Researcher: An arginine juts from a loop at this site on the target, a TIGR00730 family Rossmann fold protein from Geminicoccus. The binder is a nanobody, numbered sequentially rather than by an antibody scheme.

The target is: MDATSSGRPLQVAVFCGSRPGRDPVHAALAKELGQAIGGRGWRLVYGGGHVGLMGIVAQAVLDGGGQVHGIITQHLVGREVAMPGLQKLDVVDTMFERKRLLIDGSDAYIVLPGGFGTVDELLDVLTLKQLDEHRKPIVLLDSTGRFWAPWLALARHLVDEGFAGPSALALAAEAADVEAALRLAEAAPGTAELA

The starting binder is: EVQLVESGGGLVQAGGSLRLSCAASGSTVSGNDVGWYRQAPGKQRVVVASIYGPDFIMYSNSVKGRFTISRDNAKNTVYLQMNSLKPEDTAVYYCWLFGDDDRLYWGQGTQVTVSS

Predicted starting complex, target first:
């Protein structure tokens, strides 16, 4: 995928909760992220829902004049959770196909706080990057400094127990604010591997 | 059974005000995502205003400064105060609630017609 400033807009996947979480800081961060994606003229790629952080990010991108590509299963459309008014909505039969389109159709992955579905998507892109199936940026975005700490502790534990090499801890980058996250998302592939 | 019943719609002159209500039963509005969408004739349903979780509110650009979403947890009711109404606000307004069971519930809608 070629992400030149004169060619095509950067396709950024956002993985995030279908609920907003207890701390209103997460919702505020999601809105700020969506505004910034829209303001840069990038395209949001996401799960297609209209509730929780998913809904906040998507609406903020649309409000900022940006484009949104949703990818949702037929089951979830039948439950009326699909967000109306998107520039593109792909409806697929299975969660595995939804994940494939989210992953393949994106130039970078920004991961906001979320639940099991968010962590599942994070682990998919991490594993694919570990296996050298892609070199795209993976960014853990959290303005509290604490949401991702338990996951990072688990990741360190897997390395300490010998089930992953130390380089696995560098597959994703952390960002404490939206500007840092977007800077990491547009970084050229392979530059983070020099360390 | 979760039910959402909208009321408060009607015909109003441009520049006027209406307050929509959405009474919920079978699920609580407190702490859950709730909001309003509207559908004008021949158009897609679009967002108007939402409350995410306890108190994070978003408005569409077309209604900011004119509409106020709120809820009364004791009455289990969501409100939409609509001021400075314009003919382009004419639509069926739908209340929605995302419940603790991870299901989205919709009301049947209430018509708002703004005459010039």
């Amino acid at each position: 995928m070629d992400a030149t400033s004169s060619g095509r807009p950067l396709q950024v996947a956002v993985f995030c909760g279908s609920r907003p979480g207890r701390d209103p800081v997460h919702a505020a961060l999601a809105k700020e992220l969506g505004q910034a994606i829209g303001g840069r003229g990038w395209r949001l790629v996401y799960g297609g829902g209209h509730v929780g952080l998913m809904g906040i990010v998507a609406q903020a991108v649309l409000d900022g004049g940006g484009q949104v590509h949703g990818i949702i299963t037929q089951h979830l459309v039948g439950r009326e959770v699909a967000m109306p008014g998107l520039q593109k909505l792909d409806v697929v039969d299975t969660m595995f196909e939804r994940k494939r389109l989210l992953i393949d159709g994106s130039d970078a992955y920004i991961v906001l706080p979320g639940g099991f579905g968010t962590v599942d998507e994070l682990l998919d892109v991490l594993t694919l990057k570990q296996l050298d199936e892609h070199r795209k940026p993976i960014v853990l975005l959290d303005s509290t400094g604490r949401f991702w700490a338990p996951w990072l502790a688990l990741a360190r534990h897997l390395v300490d127990e010998g089930f992953a090499g130390p380089s696995a801890l560098a597959l994703a980058a952390e960002a404490a604010d939206v500007e840092a996250a977007l800077r990491l998302a547009e970084a050229a592939p392979g530059t983070a591997e020099l360390a | 059974e979760v039910q959402l019943v909208e009321s408060g719609g009607g015909l109003v002159q441009a520049g006027g005000s209406l307050r929509l209500s959405c009474a919920a039963s079978g699920s609580t509005v407190s702490g859950n995502d709730v909001g309003w969408y509207r559908q004008a004739p021949g158009k897609q349903r679009v967002v108007v205003a939402s409350i995410y979780g306890p108190d994070f509110i978003m408005y569409s650009n077309s209604v900011k400064g004119r509409f106020t979403i709120s809820r009364d947890n004791a009455k289990n009711t969501v409100y939409l105060q609509m001021n400075s109404l314009k003919p382009e606000d004419t639509a069926v307004y739908y209340c929605w609630l995302f419940g603790d069971d991870d299901r989205l519930y919709w009301g049947q809608g209430t018509q708002v017609t703004v005459s010039s």

How do they meet?

Modeller: Every structure and binding outcome here comes from computation, not experiment. That arginine, target Arg19, meets the binder's CDR3 loop: Phe98 lies against it, the backbones of Gly99 and Asp100 hydrogen-bond to it, and Asp102 forms a salt bridge. In CDR2, binder Tyr52, Phe56 and Met58 gather around Ile56 on a target helix.

Researcher: Suppose G99Q+D102E enters the binder. What happens to binding?

Modeller: It is predicted to weaken sharply. Binder position 99 loses its backbone bond to target Arg19, and Phe98 slips off that arginine. Glu102 keeps the negative charge but loses the salt bridge, suggesting that charge alone is insufficient. The start remains the working design.

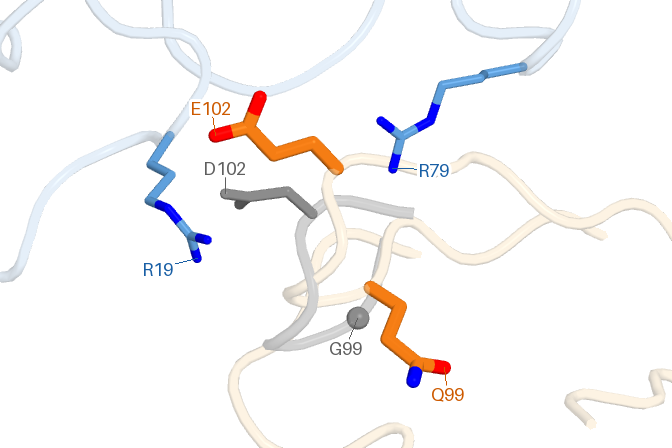
G99Q+D102E is shown near target Arg19 and Arg79, with old side chains gray, new ones orange and target residues blue. Each close-up shows one of several predicted models, with close polar atoms joined by dashes; the discussion ignores those that don't recur across predictions.

Researcher: Say what V29I+L104S does to the interaction.

Modeller: It tightens the predicted interaction, and this becomes the working design. Binder Leu104 rests against target His50 and Val81, whereas the small, polar Ser104 hydrogen-bonds to the backbone of target Arg79. Binder Tyr52 also gains a bond to His50. Position 29 makes no lasting contact either way, so serine is the likelier contributor, though it is not tested alone.

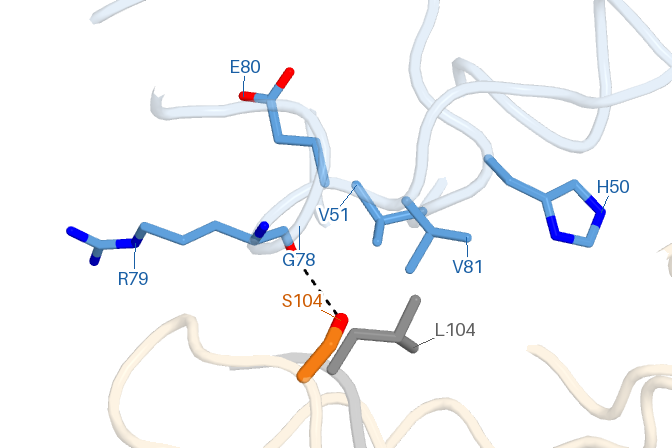
L104S is shown with target His50, Arg79 and Val81.

Researcher: Does M58L+S104Y push affinity up or down?

Modeller: Far down, in the prediction, with no reliable pose. In the working design, binder Met58 lies against target Ile56 and Gln59. Branched leucine may fit there poorly, or tyrosine may be too bulky to replace Ser104 beside the target backbone.

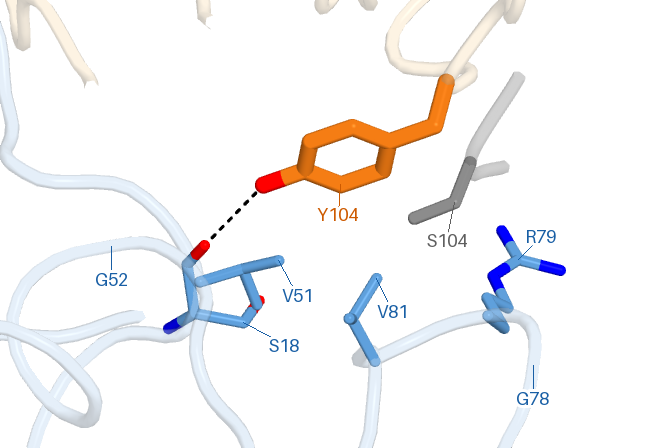
S104Y is shown with target Val51, Arg79 and Val81.

Researcher: True or false: Y52L+G53S+F56Y boosts affinity.

Modeller: False; predicted affinity falls steeply, and the binder shifts. Its Leu52 cannot reproduce tyrosine's hydrogen bonds to target His50. Binder Tyr56 leaves target Ala27 and Ala28 and bonds to Asp63, while binder Ser53 settles against target Pro20. The new contacts apparently fail to compensate.

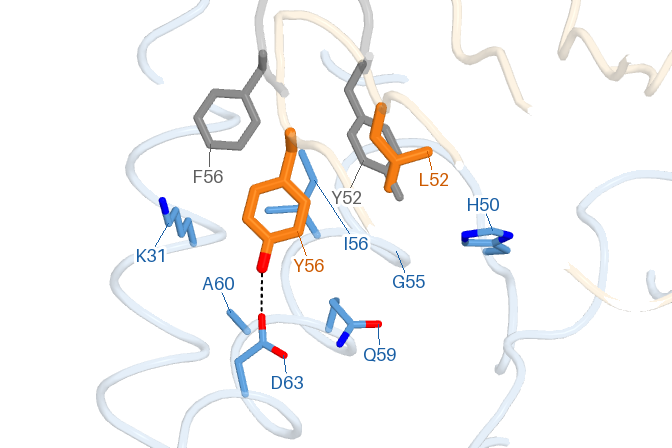
Y52L+F56Y is shown with target Lys31, His50, Ile56 and Asp63.

Researcher: What would happen to binding with Y52S+F56L+D102K?

Modeller: It is expected to weaken greatly, and no convincing pose emerges. The binder gives up both aromatic rings around target Ile56 and puts a positive charge where Asp102 pairs with target Arg19. Either lost packing or repulsion could be responsible.

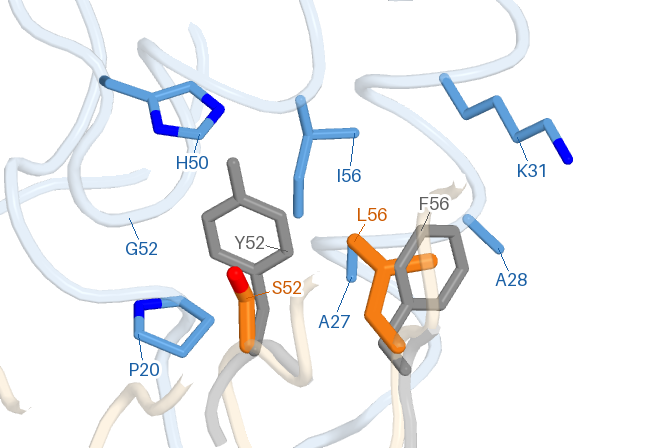
Y52S+F56L is overlaid on the working design's pose, near target Pro20, His50 and Ile56.

Researcher: Tell me what W96M+S104Y does to the interaction.

Modeller: It loosens the modelled interaction severely, leaving the binder's placement uncertain. Methionine removes the broad ring that binder Trp96 sets against target Val51 and Val81. Tyrosine at 104 again accompanies a loss, but again with another mutation.

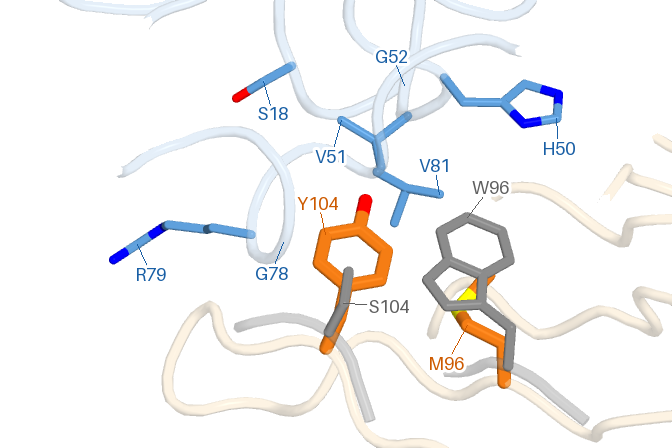
W96M+S104Y is shown with target His50, Val51, Arg79 and Val81.

Researcher: I'd welcome your opinion on which way G53L+M58I moves affinity.

Modeller: Down by a wide computed margin, without a dependable pose. Binder Gly53 only grazes target Pro20, and leucine could crowd that spot or strain the loop. Isoleucine may also follow the target helix less readily than flexible Met58.

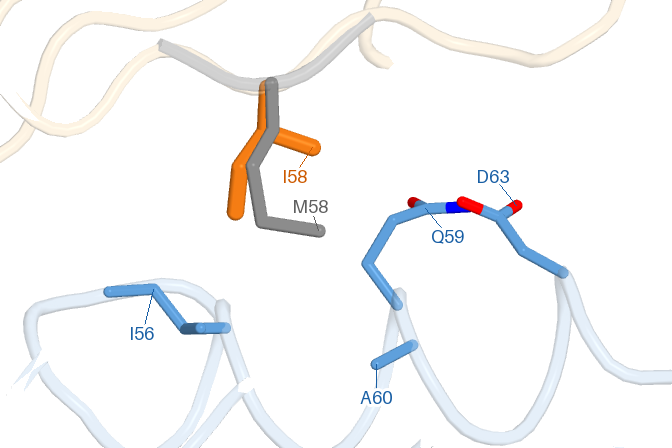
M58I is overlaid on the working design's pose, beside target Ile56, Gln59, Ala60 and Asp63.

Researcher: True or false: Y52K+F56P raises affinity.

Modeller: False; predicted affinity drops heavily. Binder Lys52 preserves hydrogen bonding to target His50 but loses the ring's contacts with target Pro20 and Gly52. Binder Pro56 reaches only target Ala27, where phenylalanine also covers Ala28, Lys31 and Ile56. Hydrogen bonding seems insufficient without that coverage.

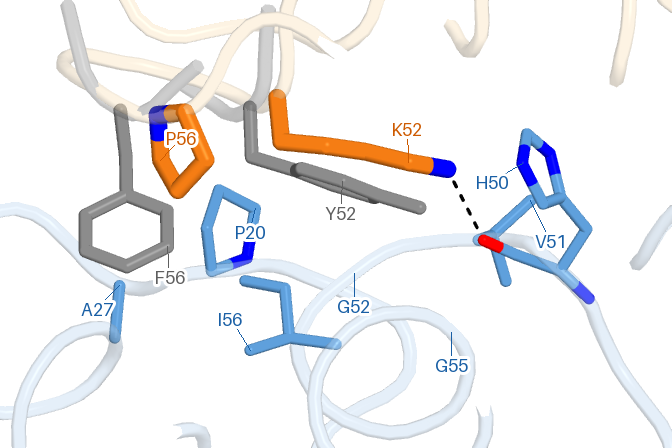
Y52K+F56P is shown with target Pro20, Ala27, His50 and Ile56.

Researcher: Suppose the binder takes I29V+F98R+S104L. What follows?

Modeller: Binding is predicted to weaken drastically, with no trustworthy pose. Two mutations restore original residues, so this is the starting binder plus F98R, which implicates that change. Binder Phe98 lies against target Arg19 and Val51, and an arginine there plausibly repels the former and suits the nonpolar latter poorly.

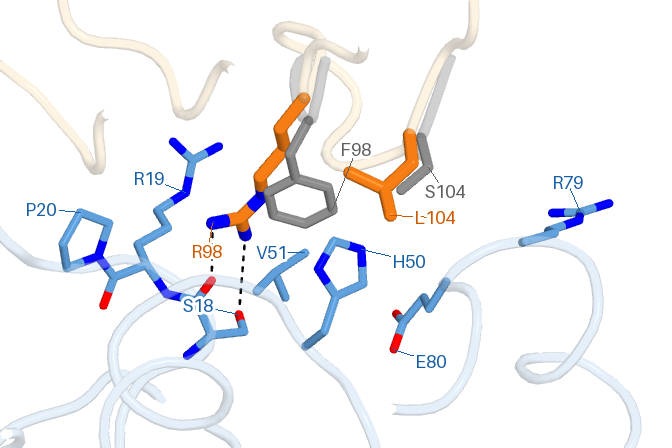
F98R+S104L is shown with target Arg19, His50, Val51 and Arg79.

Researcher: Say how N32G+D102Y affects the interaction.

Modeller: It loosens it in the prediction. Binder Tyr102 leans on target Arg19 but cannot form a salt bridge, and Gly32 loses asparagine's glancing contact. Binder Asp100 picks up a salt bridge to Arg19, perhaps cushioning the loss, while Phe98 comes away from it.

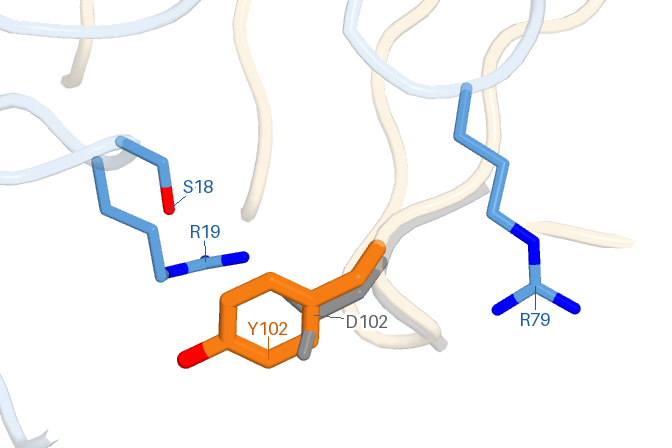
D102Y is shown with target Ser18, Arg19 and Arg79.

Researcher: Up or down for affinity with F56L+F98M+D102V?

Modeller: Far down, as modelled, and the pose is unresolved. The binder loses one ring facing the target helices, another facing target Arg19, and the charge that pairs with that arginine. The trial cannot separate those costs.

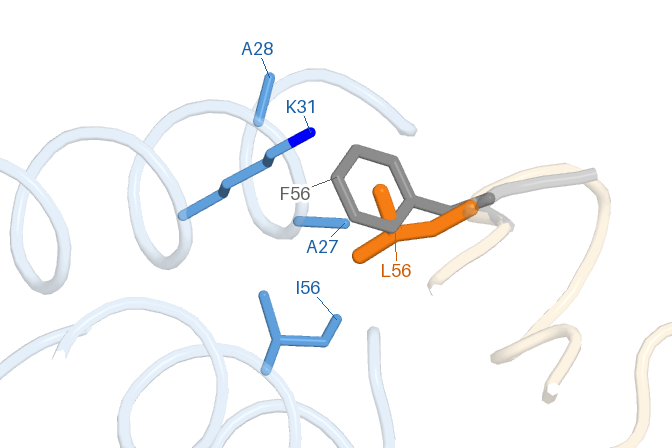
F56L is overlaid on the working design's pose, beside target Ala27, Ala28, Lys31 and Ile56.

Researcher: True or false: P54E+F98Y+R103S boosts affinity.

Modeller: True, predicted affinity rises, and all three join the working design. Binder Arg103 holds a positive charge near target Arg79; serine replaces that likely repulsion with a hydrogen bond, and the backbone of binder Asp101 gains another to Arg79. Tyr98 retains the ring's contacts with target Arg19 and Val51, while position 54 stays out of steady contact. Charge relief is a plausible explanation, though not an isolated one.

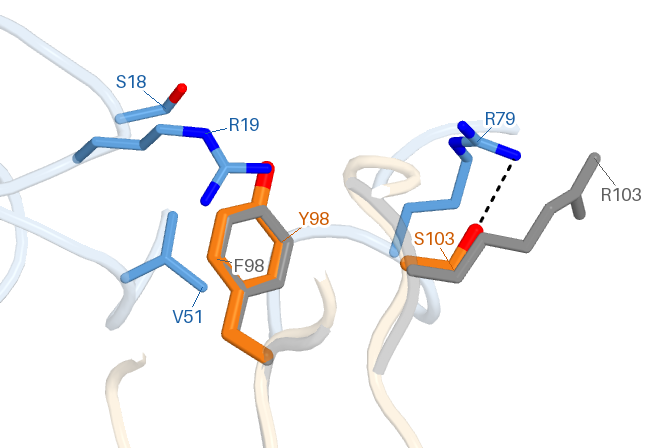
F98Y+R103S is shown with target Arg19, Val51 and Arg79.

Researcher: If N32G+I57T+G99L is introduced, what happens to binding?

Modeller: It is expected to weaken. Binder position 99 loses its backbone bond to target Arg19, and position 32 and Tyr98 also lose touch with that residue. Position 57 has no stable contact before or after. The loops seem to hold the arginine less well.

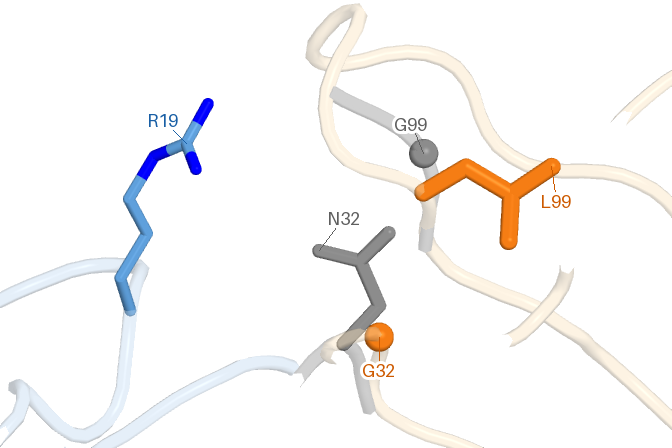
N32G+G99L is shown with target Arg19.

Researcher: What does D33H+Y98R+D102V do to the interaction?

Modeller: It greatly loosens the computed interaction, and no credible pose remains. Binder Asp33 touches target Pro20 and bonds to the backbone of target Gly52, a fit that histidine may disrupt. The other mutations add positive charge and remove negative charge beside target Arg19, probably an unfavorable combination.

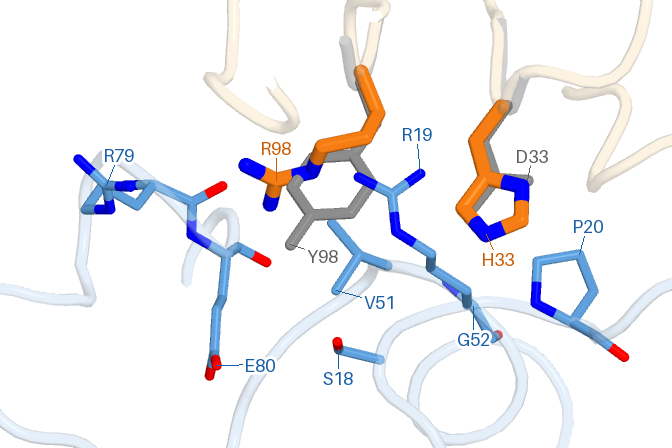
D33H+Y98R is overlaid on the working design's pose, near target Arg19, Pro20 and Gly52.

Researcher: In your opinion, does F56I+M58L send affinity up or down?

Modeller: Steeply down, by prediction. The binder's new Ile56 misses target Ala28 and Lys31, and its Leu58 trades target Ile56 for Lys31. Both replacements are hydrophobic, so shape and reach appear to matter here too.

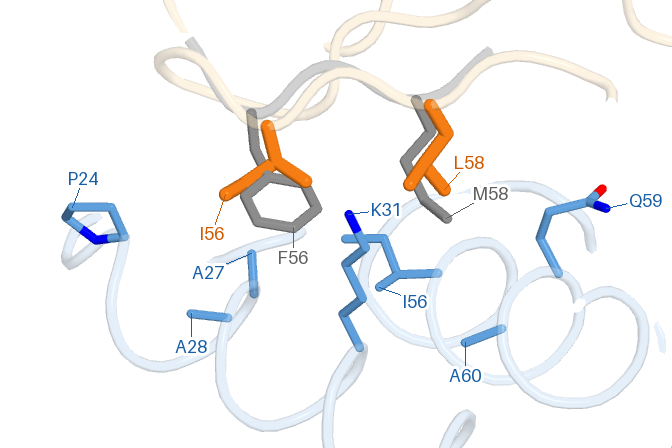
F56I+M58L is shown with target Ala27, Ala28, Lys31, Ile56 and Gln59.

Researcher: True or false: V34G+G99L increases affinity.

Modeller: True, modelled affinity goes up, and both are kept. This time binder Leu99 retains the backbone bond to target Arg19, so its effect seems to depend on the accompanying mutations. Position 34 has no steady target contact, yet binder Tyr37 and Val47 gain contact with target Pro84, and binder Ser50 bonds to target His50. The backbone bonds from binder Asp100 and Asp101 disappear. Gly34 may let the binder settle differently, but the contacts do not establish why the trade pays.

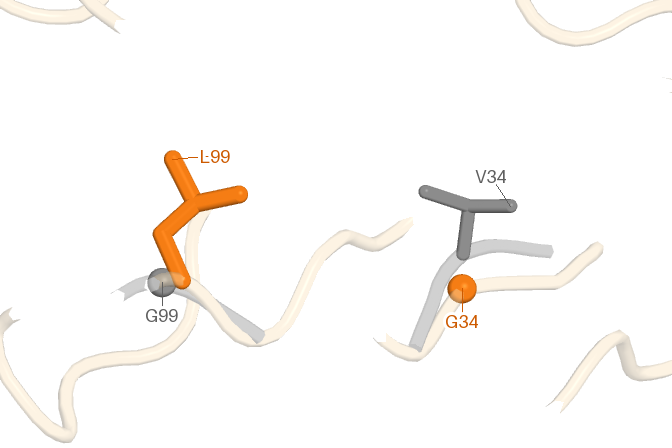
V34G+G99L is shown, with no target residue close enough to draw.

Researcher: Which design is best overall?

Modeller: The one carrying V29I+V34G+P54E+F98Y+G99L+R103S+L104S. It is predicted to bind far better than the start, with a confidently modelled interface.

Its sequence is: EVQLVESGGGLVQAGGSLRLSCAASGSTISGNDGGWYRQAPGKQRVVVASIYGEDFIMYSNSVKGRFTISRDNAKNTVYLQMNSLKPEDTAVYYCWLYLDDDSSYWGQGTQVTVSS

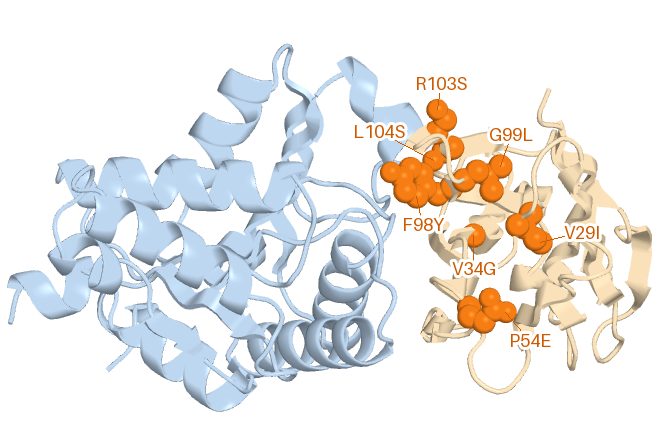
The final complex is shown with the target pale blue, the binder pale orange and side chains that differ from the start as orange spheres.

Researcher: What does this target want from a binder?

Modeller: Around target Arg19, the predictions favor an aromatic ring at binder position 98, a backbone hydrogen bond from 99 and aspartate at 102. Every losing variant with a defined pose loses the contact between that ring and Arg19, even when its mutations lie in another loop. Beside target Arg79, they favor small, polar serines at binder positions 103 and 104.

Around target Ile56, they favor binder Tyr52 for its ring and its bonds to target His50, Phe56 for broad coverage and Met58 for flexible reach. Binder Asp33 bonds to the target backbone, while Tyr37, Val47, Trp96 and Trp106 supply aromatic or nonpolar surface across target His50, Val81 and Pro84.

They disfavor positive charge at binder positions 98, 102 and probably 103, nonaromatic residues at 52 and 56, branched replacements at 58 and tyrosine at 104. Because the mutations come in groups, most of these preferences are inferences from recurring patterns.